Student: The target is a bacterial DUF309 domain-containing protein, with this sequence: MSDLERKLYYDGITLFNEHEFFDAHEAWEDIWHMAYGKKYYFYQGLIQCSVALEHYRRSNPRGVLSLFRTYNQKFAHVAEHEVFMGLEIKSFLEAMRTVLAPVLDADPVPEKGAIQLDPSRAPKIALKYDPFATGEASIYSRPS

The starting minibinder is: EEEEEELTEEERRQRAFNDAFRKRKEQLIEEFEKKNGRKLTSEEKRDLFVFLAYLLYKQELEEEEEEEEEQ

Co-folded model of the target and the binder:
Amino acid sequence: MSDLERKLYYDGITLFNEHEFFDAHEAWEDIWHMAYGKKYYFYQGLIQCSVALEHYRRSNPRGVLSLFRTYNQKFAHVAEHEVFMGLEIKSFLEAMRTVLAPVLDADPVPEKGAIQLDPSRAPKIALKYDPFATGEASIYSRPS
Amino acid sequence: EEEEEELTEEERRQRAFNDAFRKRKEQLIEEFEKKNGRKLTSEEKRDLFVFLAYLLYKQELEEEEEEEEEQ
């Protein structure tokens, strides 16, 4: 499980950084289904960021707005950490807000079909450390 | 050996949502394939899952917000 979790975590990051947001969400969803506690919310938040970007790419601003709210609610569960599982939380959320800003800041909400994602502005995930090498991943695992 | 005995209330909610989410995805795929007499294409699966994620995560957040308001 730990080896599988590490593989899927990094696979999801690679896919997210390649803008394969659907595939990223699938990788993270597999480990989310086995997660509890803070990691449950963390993985769910990552999944929801990917889904938000998919909605953006599909020109669905209502989806973008909804997922923006939901992923922020999920990351709030780990917001006391500057870095969680190697990810700089505040920095990442700020980067997400920046790419979503054309929808978030629009008044009125844009119509479906009226928005276009600039993929060159999608955030990149670059972990500060390997949370599986440091032991952090085990700290947040539920005993089984 | 790990020492956790039973799930906390929060962990039970996490598992329940996870299970419901997975079941709902399977149901929608089955319903589509029965109705249309064919398997979903990869692109159709992507469309379905993106919509389902939007719907279920939105419902979860709305339910949590309503519970907080109804204290």

Tutor: Every structure and binding effect discussed here is a computational prediction, not a measurement.

Student: What does Leu56→Asp do in the binder's second helix?

Tutor: It underperforms the starting design in silico by a wide margin, and no reliable bound pose emerges. Leu56 has no stable contact with the target, so the cause may lie within the binder. Aspartate is charged and a poor helix former, and it could unsettle a helix that leucine supports.

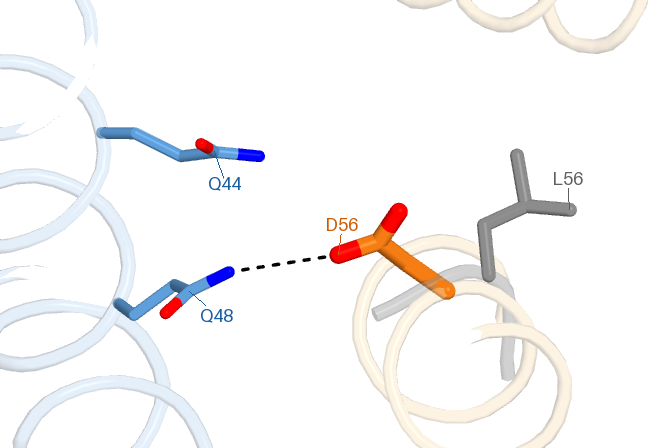
Leu56→Asp near target Gln44 and Gln48, with the old side chain gray, the new one orange and target residues blue. Each close-up shows one of several predicted models, with close polar atoms joined by dashes; the description keeps to bonds found in a majority of the models.

Student: And Asn18→Val/Arg46→Ala, one in each helix?

Tutor: Predicted affinity is about the same, so the starting design remains the reference. Valine gives up Asn18's hydrogen bonds to target His33 and the Trp32 backbone, still rests against both residues, and adds target Tyr40. Ala46 keeps arginine's contact with target Phe22 and gains a backbone hydrogen bond to target His55. The mutations could both be neutral, or they could cancel.

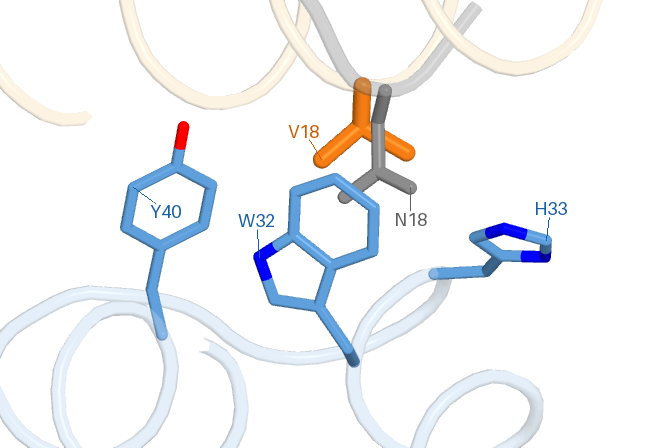
Asn18→Val with target Trp32, His33 and Tyr40.

Student: How about Ser42→Lys in the second helix?

Tutor: It performs on a par with the reference in silico and is not kept. Serine makes no lasting target contact, whereas lysine forms a salt bridge with target Asp23. An exposed ion pair may gain little over leaving both charges in water.

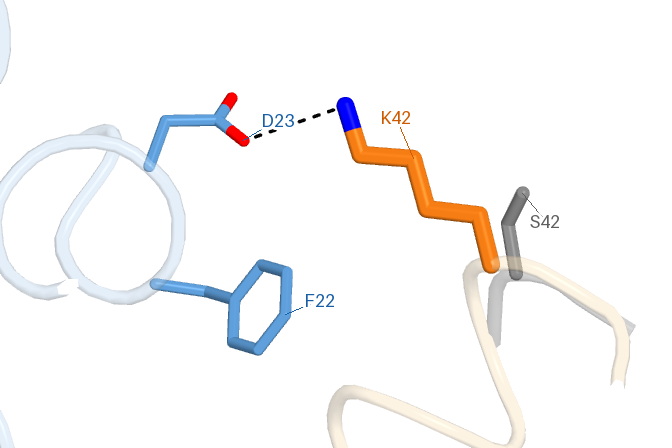
Ser42→Lys beside target Phe22 and Asp23.

Student: What happens with Asn18→Ile alone?

Tutor: It is expected to enhance affinity greatly and becomes the reference. Isoleucine trades asparagine's hydrogen bonds for nonpolar packing against target Trp32, His33 and Tyr40, even as binder Phe21 loses touch with Trp32. This aromatic patch seems to suit a hydrophobic partner. Valine reaches the same three residues, so either isoleucine's extra carbon fills the space better or Arg46→Ala masks a gain from valine.

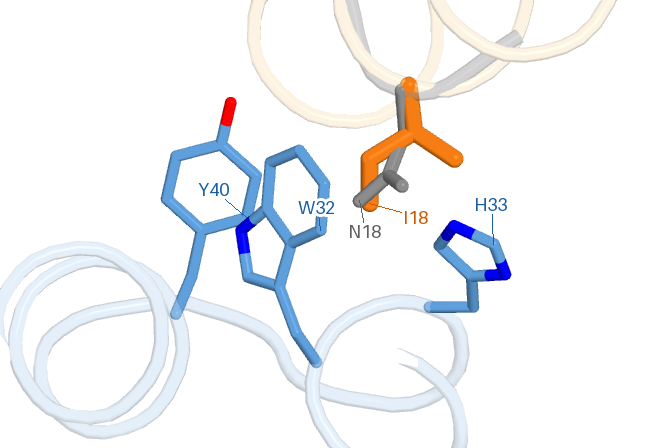
Asn18→Ile against target Trp32, His33 and Tyr40.

Student: One helical turn along, what about Phe21→His?

Tutor: The variant underperforms the reference in silico. Phe21 only grazes target Glu29, while histidine lies against target Trp32. Elsewhere, though, binder Phe49 loses target His25 and Val51, and binder Tyr57 loses target Gln44. Phenylalanine may therefore help position the second helix.

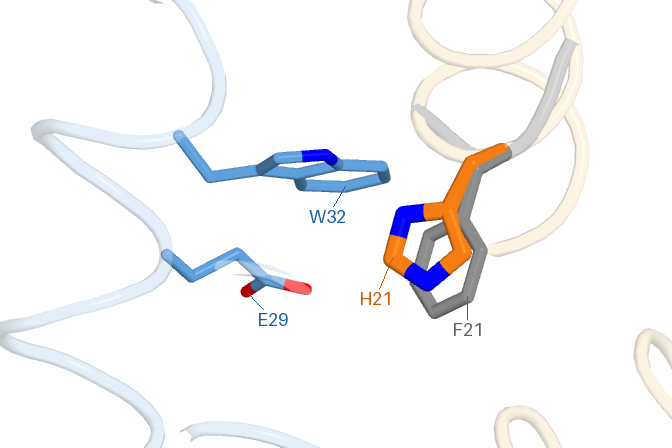
Phe21→His near target Glu29 and Trp32.

Student: Staying in the first helix, how does Lys25→Arg fare?

Tutor: Expected affinity hardly moves, and lysine stays. Both side chains form a salt bridge with target Glu29, so either positive group appears to serve.

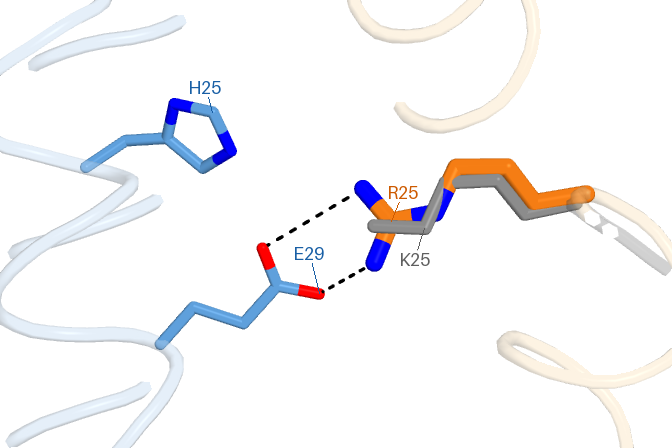
Lys25→Arg with target His25 and Glu29.

Student: What follows from Gln14→Tyr/Tyr54→Ser?

Tutor: The pair is expected to reduce affinity sharply, and the complex has no dependable pose. In the reference, Gln14 in the first helix sits against target Tyr36 and Tyr40 and hydrogen-bonds to the Gly37 backbone. Binder Tyr54, in the second, covers target His55, Gly63, Ser66 and Leu67. A ring might crowd the first site and serine might leave the second empty, but the two effects cannot be separated.

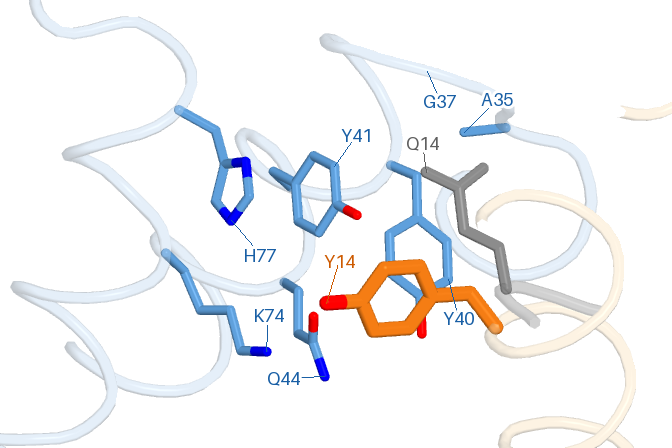
Gln14→Tyr, with the variant laid onto the reference pose, near target Gly37, Tyr40 and Tyr41.

Student: And Glu65→Ala, toward the end of the second helix?

Tutor: In silico, it underperforms the reference. Glu65 forms a salt bridge with target Arg69, and alanine has no stable target contact. Losing that charge pairing is the likely cost.

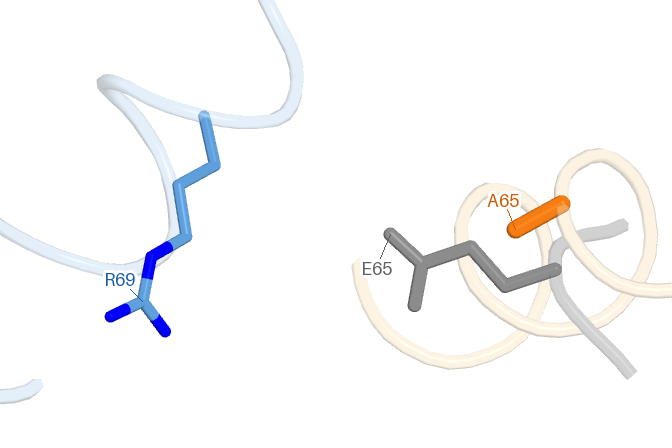
Glu65→Ala beside target Arg69.

Student: What does Tyr57→Lys do in the same helix?

Tutor: It underperforms badly in silico. Tyrosine nestles against target Gln44, Gln48 and Thr70, while lysine holds on to none of them. The pose shifts, and binder Arg46 loses target Phe22 and Asp23. The broad, rigid ring probably anchors the helix in a way that a flexible, charged chain cannot.

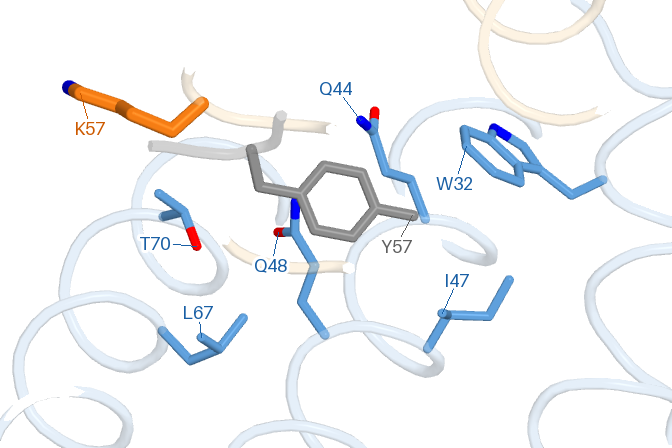
Tyr57→Lys among target residues including Gln44, Gln48 and Thr70.

Student: How does Gln14→Leu compare?

Tutor: It is expected to reduce affinity. Leucine packs against target Tyr40 and Tyr41, and its backbone hydrogen-bonds to Tyr40. However, it loses target Tyr36 and the hydrogen bond to the Gly37 backbone, which a hydrocarbon side chain cannot make. Despite the aromatic neighbors, this site seems to prefer glutamine's polar tip.

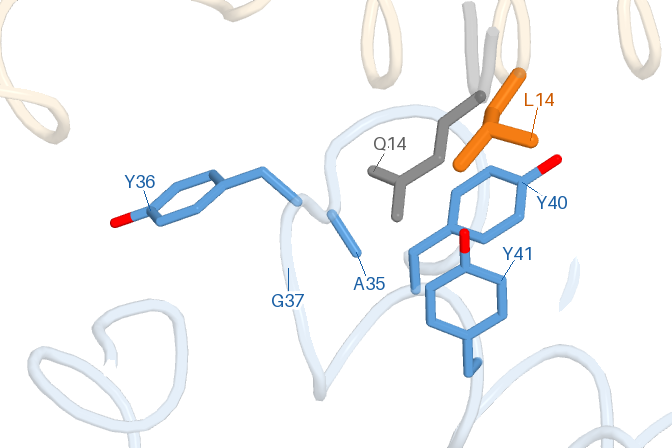
Gln14→Leu with target Tyr36, Gly37, Tyr40 and Tyr41.

Student: What about Glu65→Asp?

Tutor: This variant underperforms in silico. The charge is preserved, but the salt bridge to target Arg69 disappears, and a new one between binder Glu43 and target Arg58 does not compensate. Aspartate is one carbon shorter, so taken with the alanine result, this suggests that both charge and reach matter.

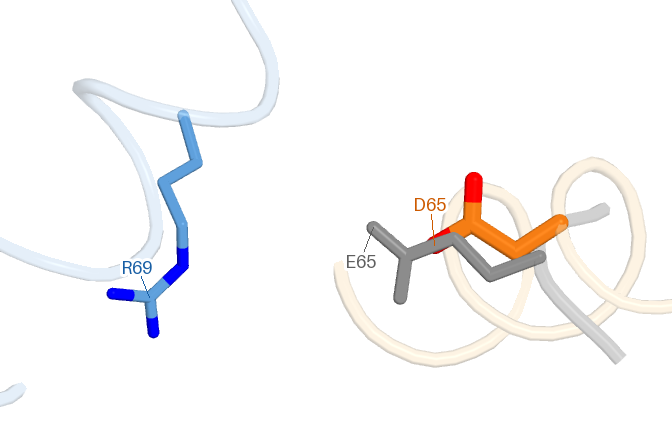
Glu65→Asp beside target Arg69.

Student: And Glu43→Gln/Lys45→Arg, early in the second helix?

Tutor: Together they outperform the reference in silico, and both carry forward. Glu43 has no steady target contact in the reference, and glutamine just brushes target Arg58. Lys45 skims target Phe22, while arginine makes no lasting contact. These small differences do not explain the gain, and neither mutation can be credited alone.

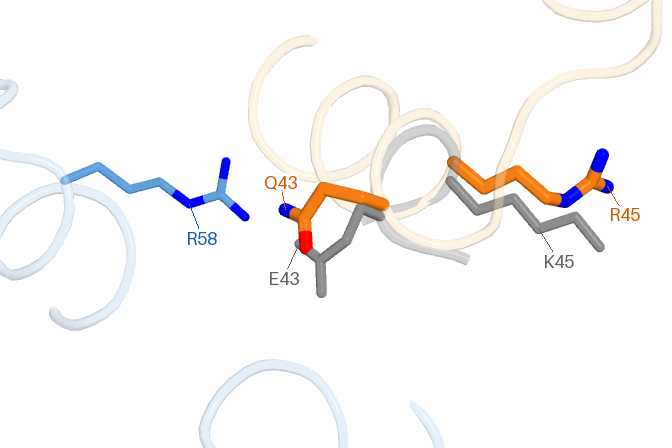
Glu43→Gln/Lys45→Arg near target Arg58.

Student: What comes of Glu6→Leu/Gln14→Met?

Tutor: A large drop in affinity is expected, with no trustworthy pose. In the reference, Glu6 lies in the binder's opening loop and hydrogen-bonds through its backbone to target Arg142. Gln14 touches target Tyr40 and bonds to the Gly37 backbone. Methionine cannot replace that bond, which fits the Gln14→Leu result, but the loop mutation may contribute too.

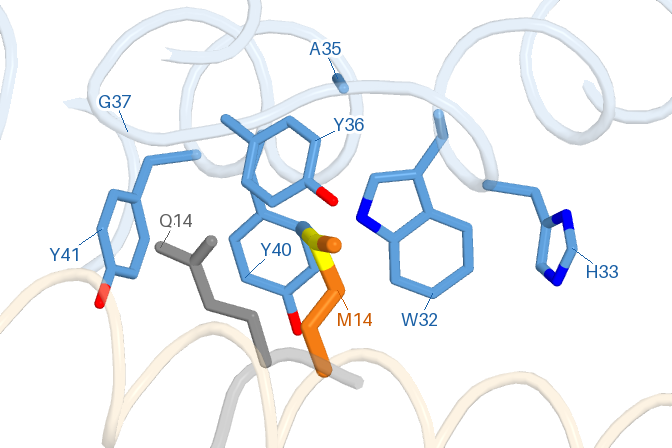
Gln14→Met near target Tyr36, Gly37 and Tyr40.

Student: How does Leu56→Asp behave in the current reference?

Tutor: It underperforms in silico, though less severely than in the starting design. Neither side chain holds a target contact, yet binder Tyr54 loses target Leu67, and binder Tyr57 and Glu60 both lose target Gln44. That fits an indirect role for leucine in keeping its neighbors in place.

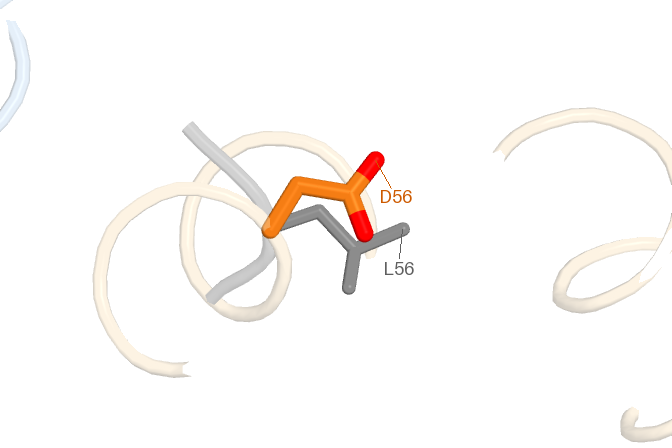
Leu56→Asp, with no target residue close enough to be drawn.

Student: And Glu6→Lys/Arg46→Lys?

Tutor: The variant is level with the reference in silico and is set aside. Lys6 keeps the hydrogen bond to target Arg142, which uses the binder's backbone and so can survive a charge reversal. Lys46 still leans on target Phe22 but lacks arginine's salt bridge to target Asp23. As with Ser42→Lys, pairing with Asp23 seems to count for little.

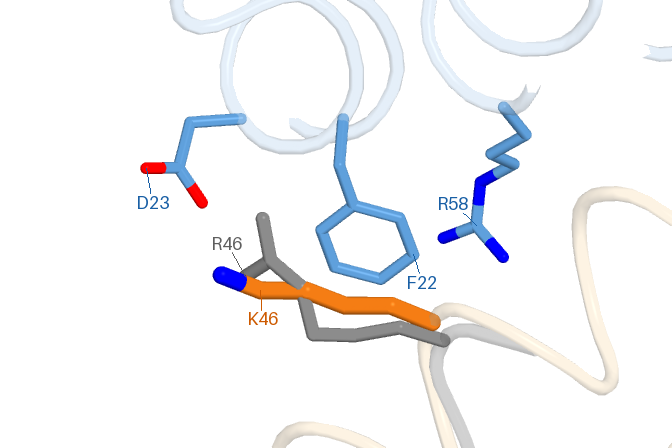
Arg46→Lys with target Phe22, Asp23 and Arg58.

Student: What is the effect of Phe17→Trp/Glu60→Ser?

Tutor: It is expected to reduce affinity substantially. Either ring at position 17, in the first helix, contacts target Trp32. In the second helix, Glu60 hydrogen-bonds to target Gln44 and forms a salt bridge with target Lys74, while serine scarcely reaches Lys74. Binder Tyr57 also loses Gln44. The missing polar links are a plausible cause, although tryptophan's bulk could share the blame.

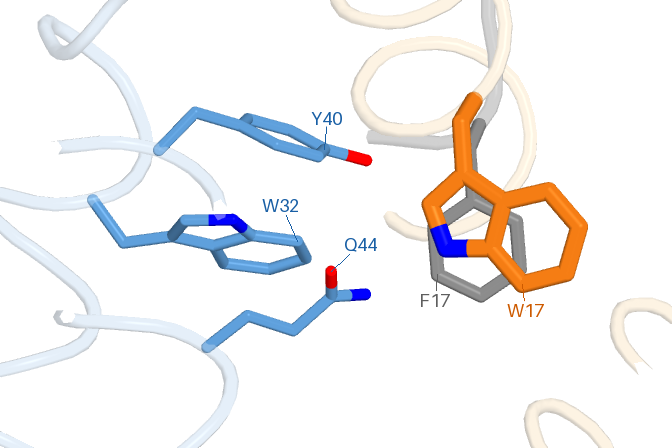
Phe17→Trp near target Trp32, Tyr40 and Gln44.

Student: What about Leu61→Arg in the second helix?

Tutor: It outperforms the reference in silico and takes its place. Arginine retains leucine's packing against target Arg69, Thr70 and Gln73. It adds hydrogen bonds to target Ser66 and Thr70, plus one through its backbone to Gln73, while binder Glu64 trades its own Gln73 bond for packing. A long stem with a polar tip appears to suit this surface enough to outweigh the nearby positive charge of Arg69.

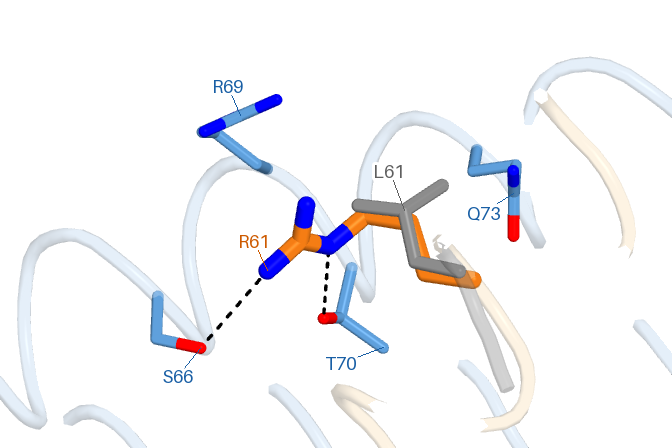
Leu61→Arg with target Ser66, Arg69, Thr70 and Gln73.

Student: And Leu55→Met/Leu56→Asp?

Tutor: In silico, the pair underperforms by a long way. Neither position engages the target steadily before or after, but binder Val50 loses its backbone hydrogen bond to target His55, and binder Arg61 no longer packs against target Thr70. Aspartate at 56 is unfavorable on its own, making it the likelier cause, while methionine's share is unknown.

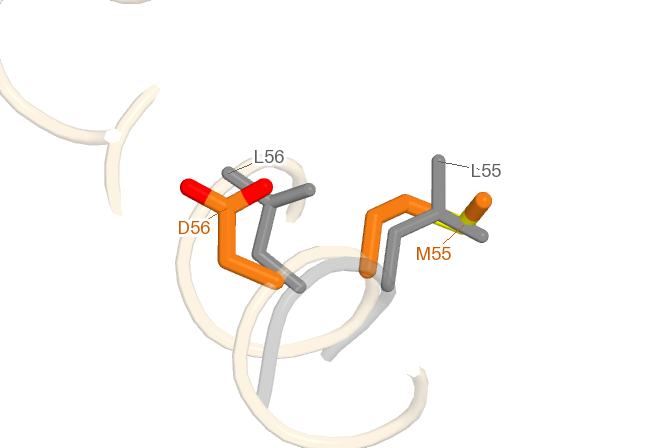
Leu55→Met/Leu56→Asp, with no target residue near enough to be drawn.

Student: Which design comes out best overall?

Tutor: The one carrying Asn18→Ile/Glu43→Gln/Lys45→Arg/Leu61→Arg. It far outperforms the starting design in silico, and its interface is predicted with confidence. Its sequence is: EEEEEELTEEERRQRAFIDAFRKRKEQLIEEFEKKNGRKLTSQERRDLFVFLAYLLYKQEREEEEEEEEEQ

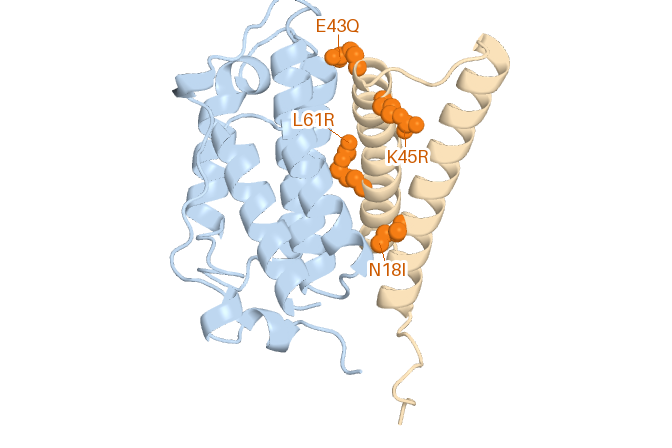
The final complex, with the target pale blue, the binder pale orange and the side chains that differ from the start as orange spheres.

Student: So what does this target want from a binder?

Tutor: On the binder's first helix, the predictions favor hydrophobic isoleucine at 18 against target Trp32, His33 and Tyr40, and glutamine at 14 to bond with the target's Gly37 backbone. Phenylalanine is preferred to histidine at 21, and either lysine or arginine at 25 can pair with target Glu29.

On the second helix, they favor tyrosine at 57 against target Gln44, Gln48 and Thr70, and arginine at 61 to combine packing with hydrogen bonds. Glutamate at 65 does better than alanine or aspartate, although its link to target Arg69 is not among the final design's contacts. Binder Tyr54 and Glu60 look worth keeping, and Gln43 with Arg45 is favored, but that evidence comes only from paired mutations.

The predictions argue against a nonpolar tip at 14, lysine at 57, and aspartate at 56, where leucine seems to support the interface without touching the target. They also give little reason to chase a salt bridge with target Asp23.